# Nanobody recognition of an archaeal ferredoxin:thioredoxin reductase

The surface covered by this nanobody combines a largely nonpolar helical face with neighbouring loops, where hydrophobic side chains lie among charged groups and accessible backbone. It belongs to ferredoxin:thioredoxin reductase from a Euryarchaeota archaeon.

Target sequence: MTAAISDEEIEKHTNTLRNFAKSTGYTLNPDDAFLRIIVIGLLENKKRFGYASCPCRIADGQLEKDKDIICPCVYRDPDLVEYGRCLCGLYVNEDYISGKKGREPIPDRRKTHKMSR

Starting nanobody: EVQLVESGGGLVQAGGSLRLSCAASGFYLIFAYTTWYRQAPGKEREWVAAIAIDGRTDYADSVKGRFTISRDNSKNTVYLQMNSLKPEDTAVYYCNVERRYTRYESEEYWGQGTQVTVSS

In silico complex, binder last:
């Protein structure tokens, strides 16, 4: 059962992500409405699991098995290079922003644990 | 409160087209596996098409090449474009969404359905 997430929580986490991205040389999605949706997903997972796993991936639900998908996930950089964005679209690069990339579905690189039904 | 609202059904002649919509509130479809099912009177519910979280799509053989599922994340809506409709496509169409957190934990919701009637 997930408690409701307040506007204050969302804004705080968004600012934390912006500061982290800036300090580490990454770019967040410039669409503020979309960014808010992804932040909500991260916070819902944090309340559910105790850690902010990627909201667009199925988790194991165990911290030791999910370290690869805690945001920022280990798949962020190869997905940025190949597709211009990470799976959920939180992180983007110049190819995405210019419209050169970002339209394709991104295959789930996490092959051992996620089989779609 | 989670709500799914299907729309776009109606009466159409064979060979025609309709676009169904499944609009969600209370959660976001980008995080969910969305499936269209249909059920004709006296028949079991039939899986029609699905769109995965990553955007991959899949279709029942009976609708491949005629139906296209898509998702608009900014509108929090999934669509089913139905072309070259046949009388056999007549059914109530249901939107099902599942947000799977783990292999064992998920949340699942159904819409109320929208009627599609294809006349010959």
């Amino acid at each position: 059962m997930t408690a409701a997430i307040s506007d204050e929580e969302i804004e705080k986490h968004t600012n934390t992500l912006r500061n982290f991205a800036k300090s580490t040389g990454y770019t967040l999605n410039p669409d503020d409405a979309f960014l808010r949706i992804i932040v909500i997903g991260l916070l819902e997972n944090k309340k559910r699991f105790g850690y902010a796993s990627c909201p667009c991936r199925i988790a194991d639900g165990q911290l030791e098995k999910d370290k690869d998908i805690i945001c920022p996930c280990v798949y962020r950089d190869p997905d940025l290079v190949e597709y211009g964005r990470c799976l959920c679209g939180l992180y983007v690069n110049e190819d995405y922003i210019s419209g050169k990339k970002g339209r394709e579905p991104i295959p789930d690189r996490r092959k051992t644990h996620k089989m779609s039904r | 409160e989670v709500q799914l609202v299907e729309s776009g059904g109606g009466l159409v002649q064979a060979g025609g087209s309709l676009r169904l919509s499944c609009a969600a509130s209370g959660f976001y479809l980008i995080f969910a596996y969305t499936t269209w099912y249909r059920q004709a009177p006296g028949k079991e519910r039939e899986w029609v098409a699905a769109i995965a979280i990553d955007g991959r799509t899949d279709y029942a053989d009976s609708v491949k090449g005629r139906f296209t599922i898509s998702r608009d994340n900014s509108k929090n809506t999934v669509y089913l474009q139905m072309n070259s409709l046949k009388p056999e496509d007549t059914a109530v169409y249901y939107c099902n969404v599942e947000r799977r957190y783990t292999r064992y934990e998920s949340e699942e919701y159904w819409g109320q359905g929208t009627q599609v009637t294809v006349s010959s």

Numbering is sequential along each chain and follows no antibody scheme. Initially, the nanobody's CDR1 loop meets the target's helix around Ile37, CDR2 touches its Cys56, and CDR3 reaches its Glu44, Arg48, Phe49 and Ile58 to Asp60.

All structures and effects described here come from computation rather than experiment. Each candidate edits the working design, the best nanobody so far, and is compared with it.

## 1. Phe31Leu and Tyr33Glu

This pair of CDR1 edits is predicted to bind much more weakly. Phe31 lies against the target's Ile37, Ile38, Gly41, Pro55 and Cys56, whereas Tyr33 only grazes its Arg117. The candidate cannot be placed reliably. Leucine may cover the nonpolar patch less well than a ring, but the added charge could also contribute.

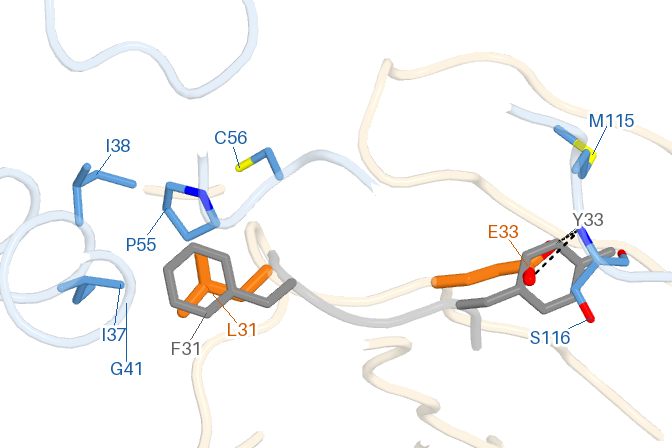
Phe31Leu and Tyr33Glu near the target's Ile37, Pro55 and Ser116, with old side chains gray, new ones orange and target residues blue. Only one of the repeated predictions is pictured each time, with dashes for its possible hydrogen bonds; the description keeps to bonds found in a majority of the models.

## 2. Tyr33Gln

With Tyr33Gln alone, the modelled interaction gets stronger. Tyrosine's marginal contact with the target's Arg117 disappears and glutamine finds no consistent partner, so the contacts do not explain the gain. Gln33 enters the working design.

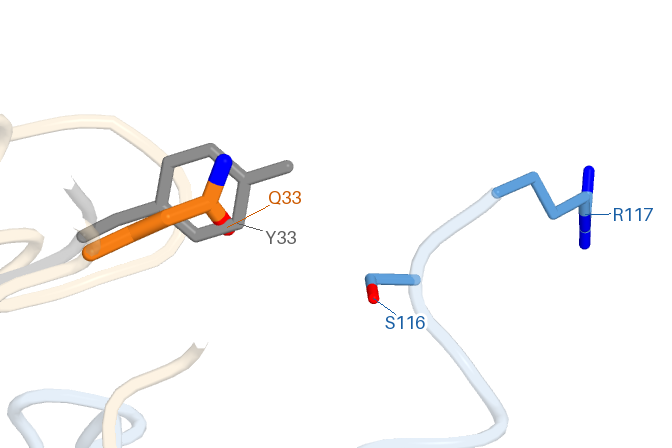
Tyr33Gln beside the target's Ser116 and Arg117.

## 3. Tyr28Phe, Phe31Asn and Arg103Leu

These edits are expected to reduce affinity sharply, and no dependable binding geometry emerges. In the working design, CDR1's Tyr28 rests on the target's Ile37 and Ile40, while CDR3's Arg103 brushes its Ile58 and Ala59. Putting a small polar amide in place of Phe31, on a hydrophobic patch, is a plausible cause, though it is not isolated.

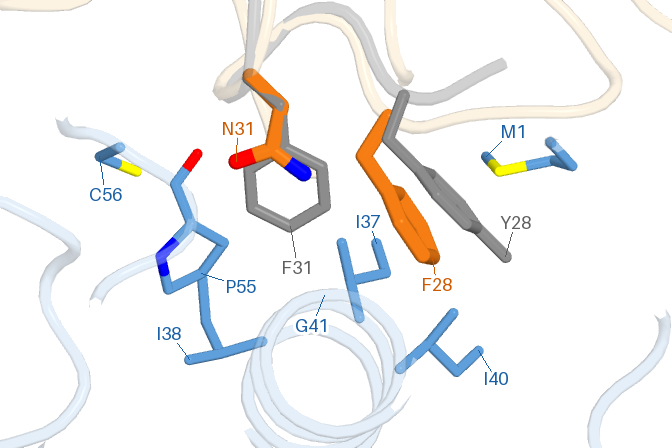
Phe31Asn and Tyr28Phe, laid onto the earlier design's pose, near the target's Ile37, Ile40 and Pro55.

## 4. Phe31Leu, Arg100Glu and Tyr101Gln

The combination underperforms badly in silico, leaving the pose uncertain. Besides removing the Phe31 ring, it reverses the charge of Arg100, which leans on the target's Ile58, and replaces Tyr101, which lies along its Arg48. Any of these changes could be responsible.

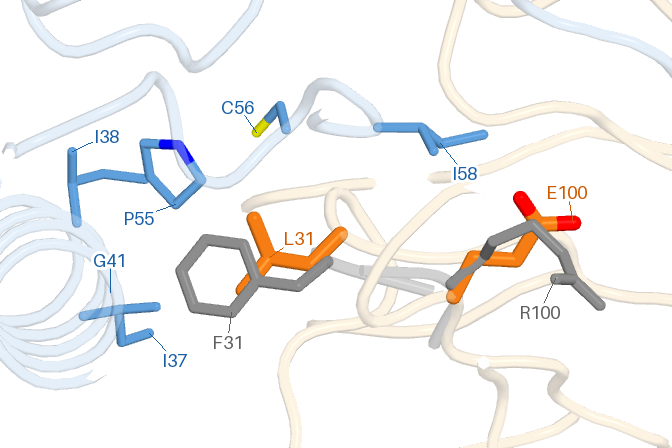
Phe31Leu and Arg100Glu with the target's Ile37, Pro55 and Ile58.

## 5. Arg99Lys and Arg100Tyr

Together, these CDR3 edits are predicted to bind more tightly. Arg99's salt bridge to the target's Glu44 is lost, and Lys99 merely skims its Met1. Tyr100 keeps the contact with the target's Ile58, offering that hydrocarbon side chain an aromatic face.

Neighbouring contacts also shift. The backbone hydrogen bond to the target's Ala59 passes from Tyr101 to Arg103, and Thr102 leaves Ala59. Arg103 also settles against the target's Asp60 in a salt bridge, which may help offset the lost one. Both edits are carried forward.

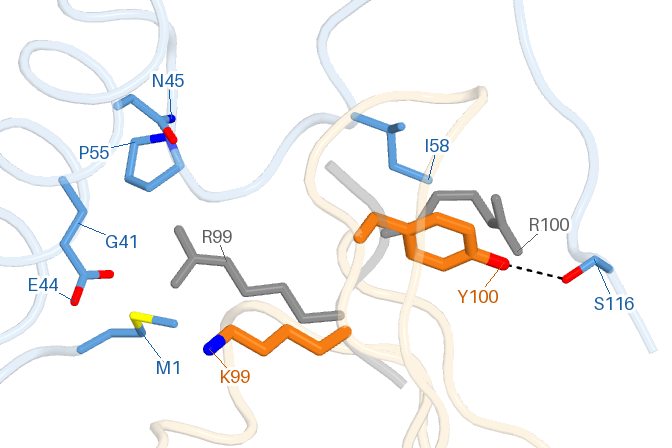
Arg99Lys and Arg100Tyr with the target's Met1, Glu44 and Ile58.

## 6. Tyr28Asn and Ile53Leu

Here the modelled interaction gets far weaker. Asn28 still touches the target's Ile37 but no longer reaches Ile40. In CDR2, Leu53 preserves isoleucine's contacts with the target's Cys56 and Ile58. Reduced coverage of the helix is the more visible loss, although leucine's different branching may also matter.

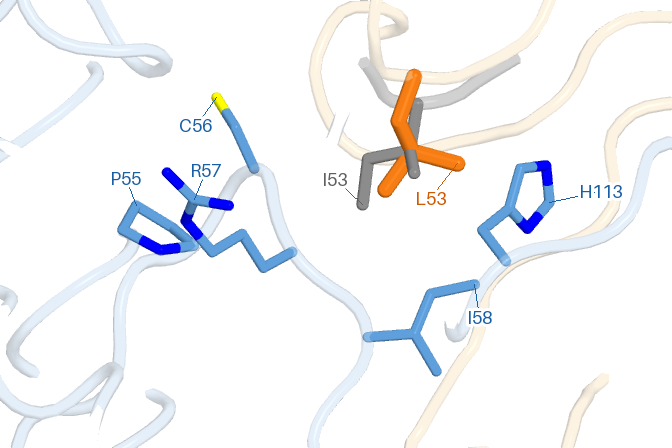
Ile53Leu beside the target's Cys56 and Ile58.

## 7. Gln33Asn and Asp58Ile

The pair is expected to reduce affinity. In the current working design, Gln33 hydrogen-bonds to the backbone of the target's Ser116, and CDR2's Asp58 touches its Met115. Neither replacement holds a contact, and asparagine may simply be too short. New contacts from the nanobody's Asn73 and Tyr104, to the target's Phe34 and Asp60 respectively, apparently do not compensate.

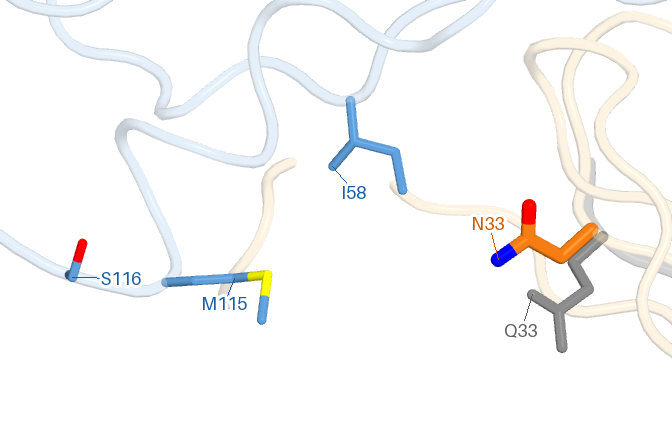
Gln33Asn near the target's Met115 and Ser116.

## 8. Phe31Met, Gln33His and Tyr101Gln

This candidate is predicted to bind far more weakly. His33 keeps the bond to the target's Ser116 and touches its Met115, while Gln101 adds a hydrogen bond to its Arg48. However, Met31 misses the target's Cys56, and Tyr28 and Asp58 lose its Ile40 and Met115 respectively. The polar gain seems insufficient to repay the lost packing.

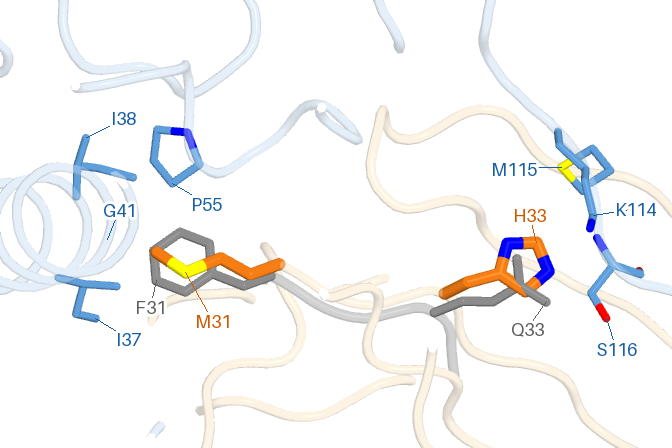
Phe31Met and Gln33His with the target's Ile37, Pro55, Met115 and Ser116.

## 9. Phe31Tyr and Tyr100Arg

A large drop in affinity is expected from these edits. Tyr31 hydrogen-bonds to the backbone of the target's Ile37 and Gly41 but loses Ile38, suggesting that the hydroxyl displaces the ring. Arg100 still meets the target's Ile58, yet Arg103 loses its packing against the target's Asp60 and yields the Ala59 backbone bond to Tyr101.

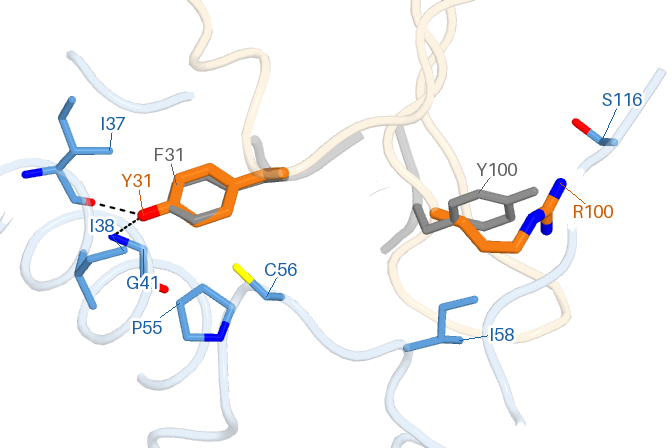
Phe31Tyr and Tyr100Arg with the target's Ile37, Ile38, Gly41 and Ile58.

## 10. Tyr101Lys and Thr102Ile

The candidate underperforms in silico. Ile102 keeps threonine's contacts with the target's Phe49 and Asp60. Lys101 trades the ring's packing against the target's Arg48 for a hydrogen bond through its own backbone. A positive side chain probably suits that arginine less well than an aromatic one, though the edits are not separated.

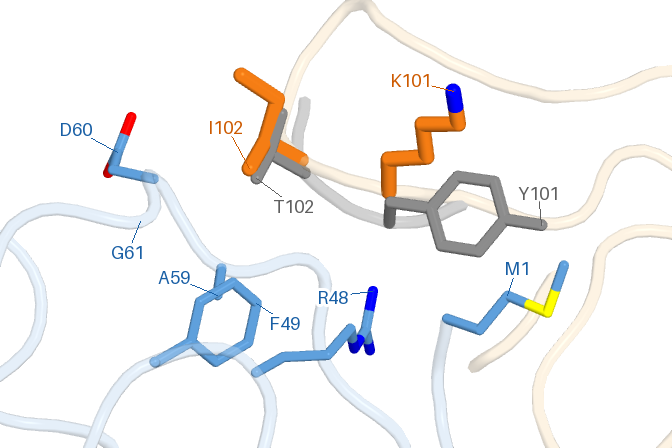
Thr102Ile and Tyr101Lys near the target's Arg48, Phe49 and Asp60.

## 11. Tyr28Asp, Ile53Trp and Asp54Phe

Predicted binding becomes much weaker, with no trustworthy pose. Asp54 touches the target's Leu87 and lies near its Asp108, so removing the charge could relieve repulsion. But the candidate also puts a carboxylate where Tyr28 covered the target's Ile37 and Ile40, and bulky neighbouring rings in CDR2 may cause crowding.

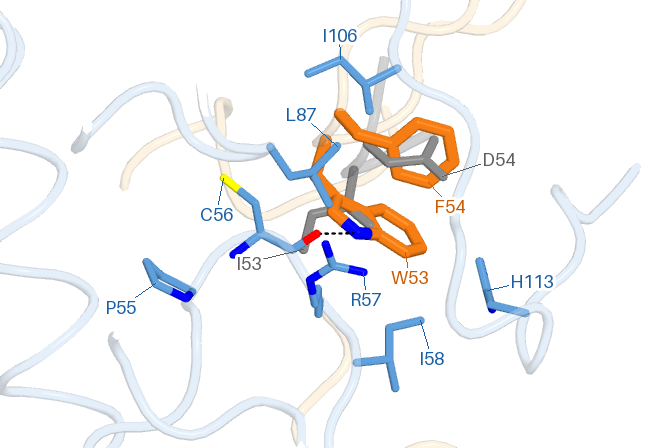
Ile53Trp and Asp54Phe near the target's Cys56, Ile58 and Leu87.

## 12. Tyr28Phe, Ile53Phe and Tyr101His

These aromatic replacements underperform by a wide margin in silico. Each keeps its predecessor's partners, Phe53 also reaches the target's His113, and the framework's Trp47 gains a hydrogen bond to the target's Ser116 backbone. The contacts leave the loss unexplained.

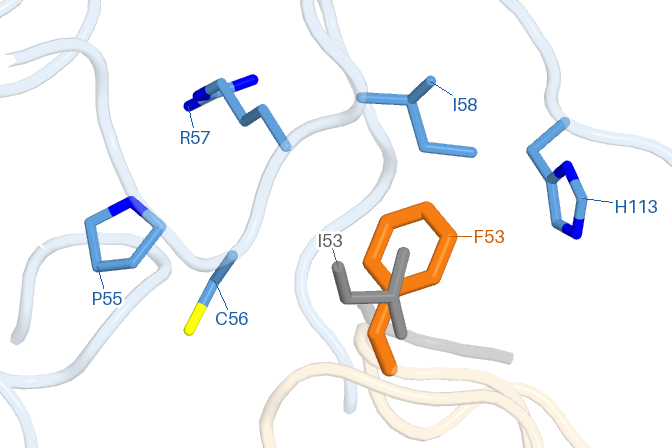
Ile53Phe with the target's Cys56, Ile58 and His113.

## 13. Gln33Thr

Gln33Thr is predicted to bind more weakly. Threonine loses the bond to the target's Ser116 backbone and only brushes its Lys114, although Tyr104 gains a hydrogen bond to its Asp60. As with asparagine, a shorter polar side chain appears to lack the necessary reach.

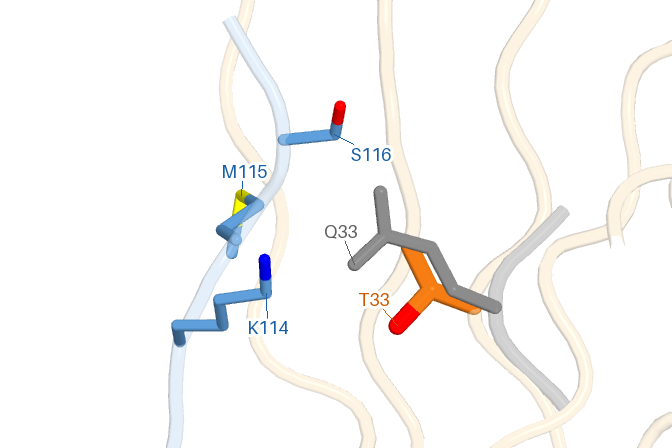
Gln33Thr beside the target's Lys114, Met115 and Ser116.

## 14. Ile53Leu, Tyr101Gly and Arg103Tyr

The modelled interaction weakens with this set. Leu53 keeps the same partners, but Gly101 leaves the target's Arg48 largely uncovered. Tyr103 retains the backbone bond to the target's Ala59 and adds one to the backbone of its Ile58, yet cannot form the Asp60 salt bridge. The missing ring and charge may both contribute.

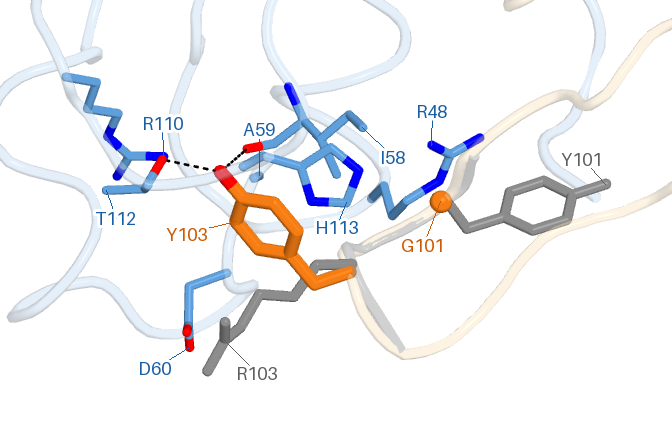
Arg103Tyr and Tyr101Gly with the target's Arg48, Ile58, Ala59 and Asp60.

## 15. Ile53Gln and Arg103Glu

Affinity is expected to fall with this pair. Gln53 still meets the target's Cys56 and Ile58, but brings a polar group to nonpolar partners. Glu103 loses the salt bridge to the target's Asp60, as expected for like charges, and the backbone bond to its Ala59 reverts to Tyr101.

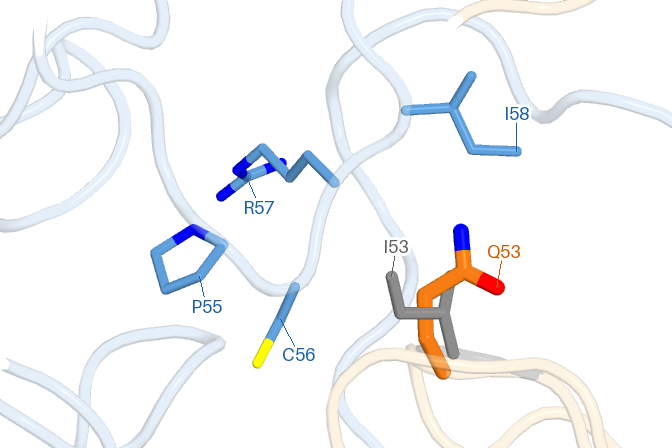
Ile53Gln beside the target's Cys56 and Ile58.

## 16. Phe31Val and Tyr104Leu

This candidate is predicted to bind much more weakly, and its placement is unresolved. Tyr104 makes only glancing contact with the target's Asp60, so suspicion falls mainly on Val31, probably too small to span the patch from the target's Ile37 to Cys56.

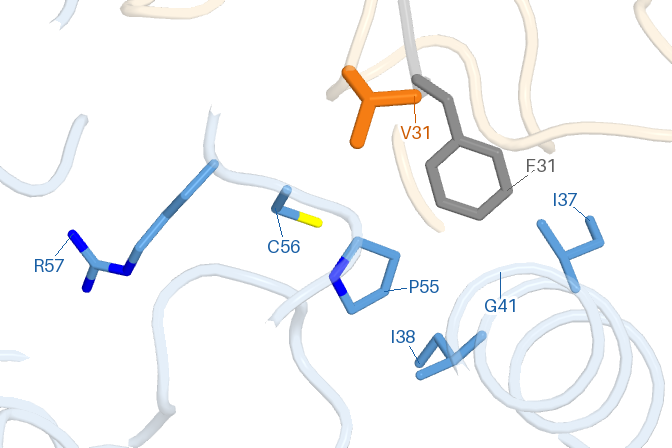
Phe31Val with the target's Ile37, Ile38, Pro55 and Cys56.

## 17. Tyr100Arg

On its own, this reversion underperforms in silico. Arginine still touches the target's Ile58, and Lys99 gains a bond to its Pro55 backbone. However, Arg103 again loses its Asp60 packing and cedes the Ala59 bond to Tyr101. The ring at 100 thus seems to support the loop's arrangement. The loss is smaller than in candidate 9, implying that Phe31Tyr carried its own cost there.

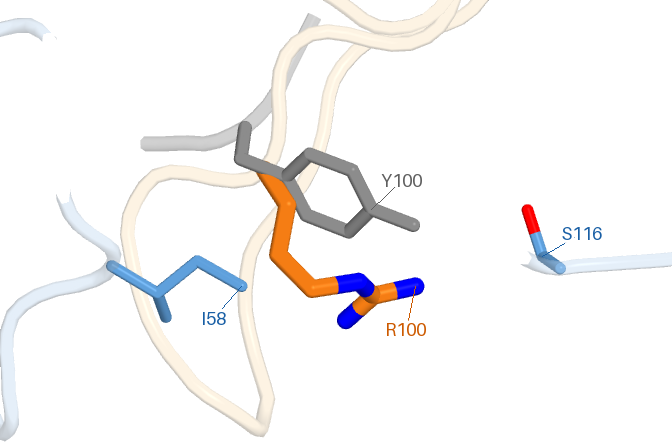
Tyr100Arg near the target's Ile58 and Ser116.

## 18. Tyr59Arg, Tyr100Phe and Thr102Arg

These edits are expected to enhance affinity. Phe100 keeps a ring against the target's Ile58. Arg102 retains the target's Phe49 but leaves Asp60, and CDR2's Arg59 grazes the target's Arg117, where tyrosine had no regular partner. Arg103 now lies near the target's like-charged Arg110. The contacts offer no clear explanation, and no single edit can be credited. All are kept.

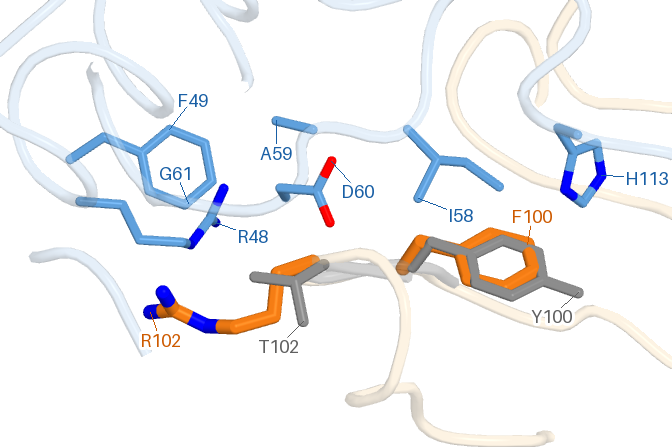
Thr102Arg and Tyr100Phe with the target's Phe49, Ile58 and Asp60.

## The resulting design

Candidate 18 is the best overall, with a confidently modelled interface and much tighter predicted binding than the start. It carries Tyr33Gln, Tyr59Arg, Arg99Lys, Arg100Phe and Thr102Arg.

Final nanobody: EVQLVESGGGLVQAGGSLRLSCAASGFYLIFAQTTWYRQAPGKEREWVAAIAIDGRTDRADSVKGRFTISRDNSKNTVYLQMNSLKPEDTAVYYCNVEKFYRRYESEEYWGQGTQVTVSS

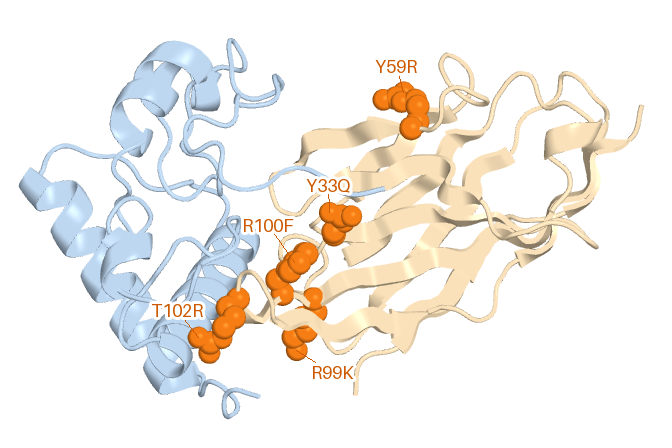
The final complex, with the target pale blue, the nanobody pale orange and side chains that differ from the start as orange spheres.

## What the predictions favor

The predictions favor aromatic coverage of the target's helical face, with Phe31 spanning its Ile37, Ile38, Gly41, Pro55 and Cys56, and Tyr28 on its Ile37 and Ile40. Every candidate altering either residue fares far worse, though always alongside other edits. The nanobody's Ile30 and Ile53 extend this nonpolar contact around the target's Cys56.

In CDR3, the models prefer a ring at 100 against the target's Ile58, tyrosine at 101 along its Arg48, and arginine at 103 for a salt bridge to its Asp60 and a backbone bond to its Ala59. Threonine or arginine at 102 can meet the target's Phe49. In CDR1, glutamine at 33 outperforms tyrosine and threonine, although its Ser116 bond is not seen in every model.

The changes to avoid, on these predictions, are smaller or more polar side chains on the helical patch, bulky rings at 53, and loss of the ring at 101 or the positive charge at 103. Extra hydrogen bonds repeatedly fail to rescue candidates that give up these features.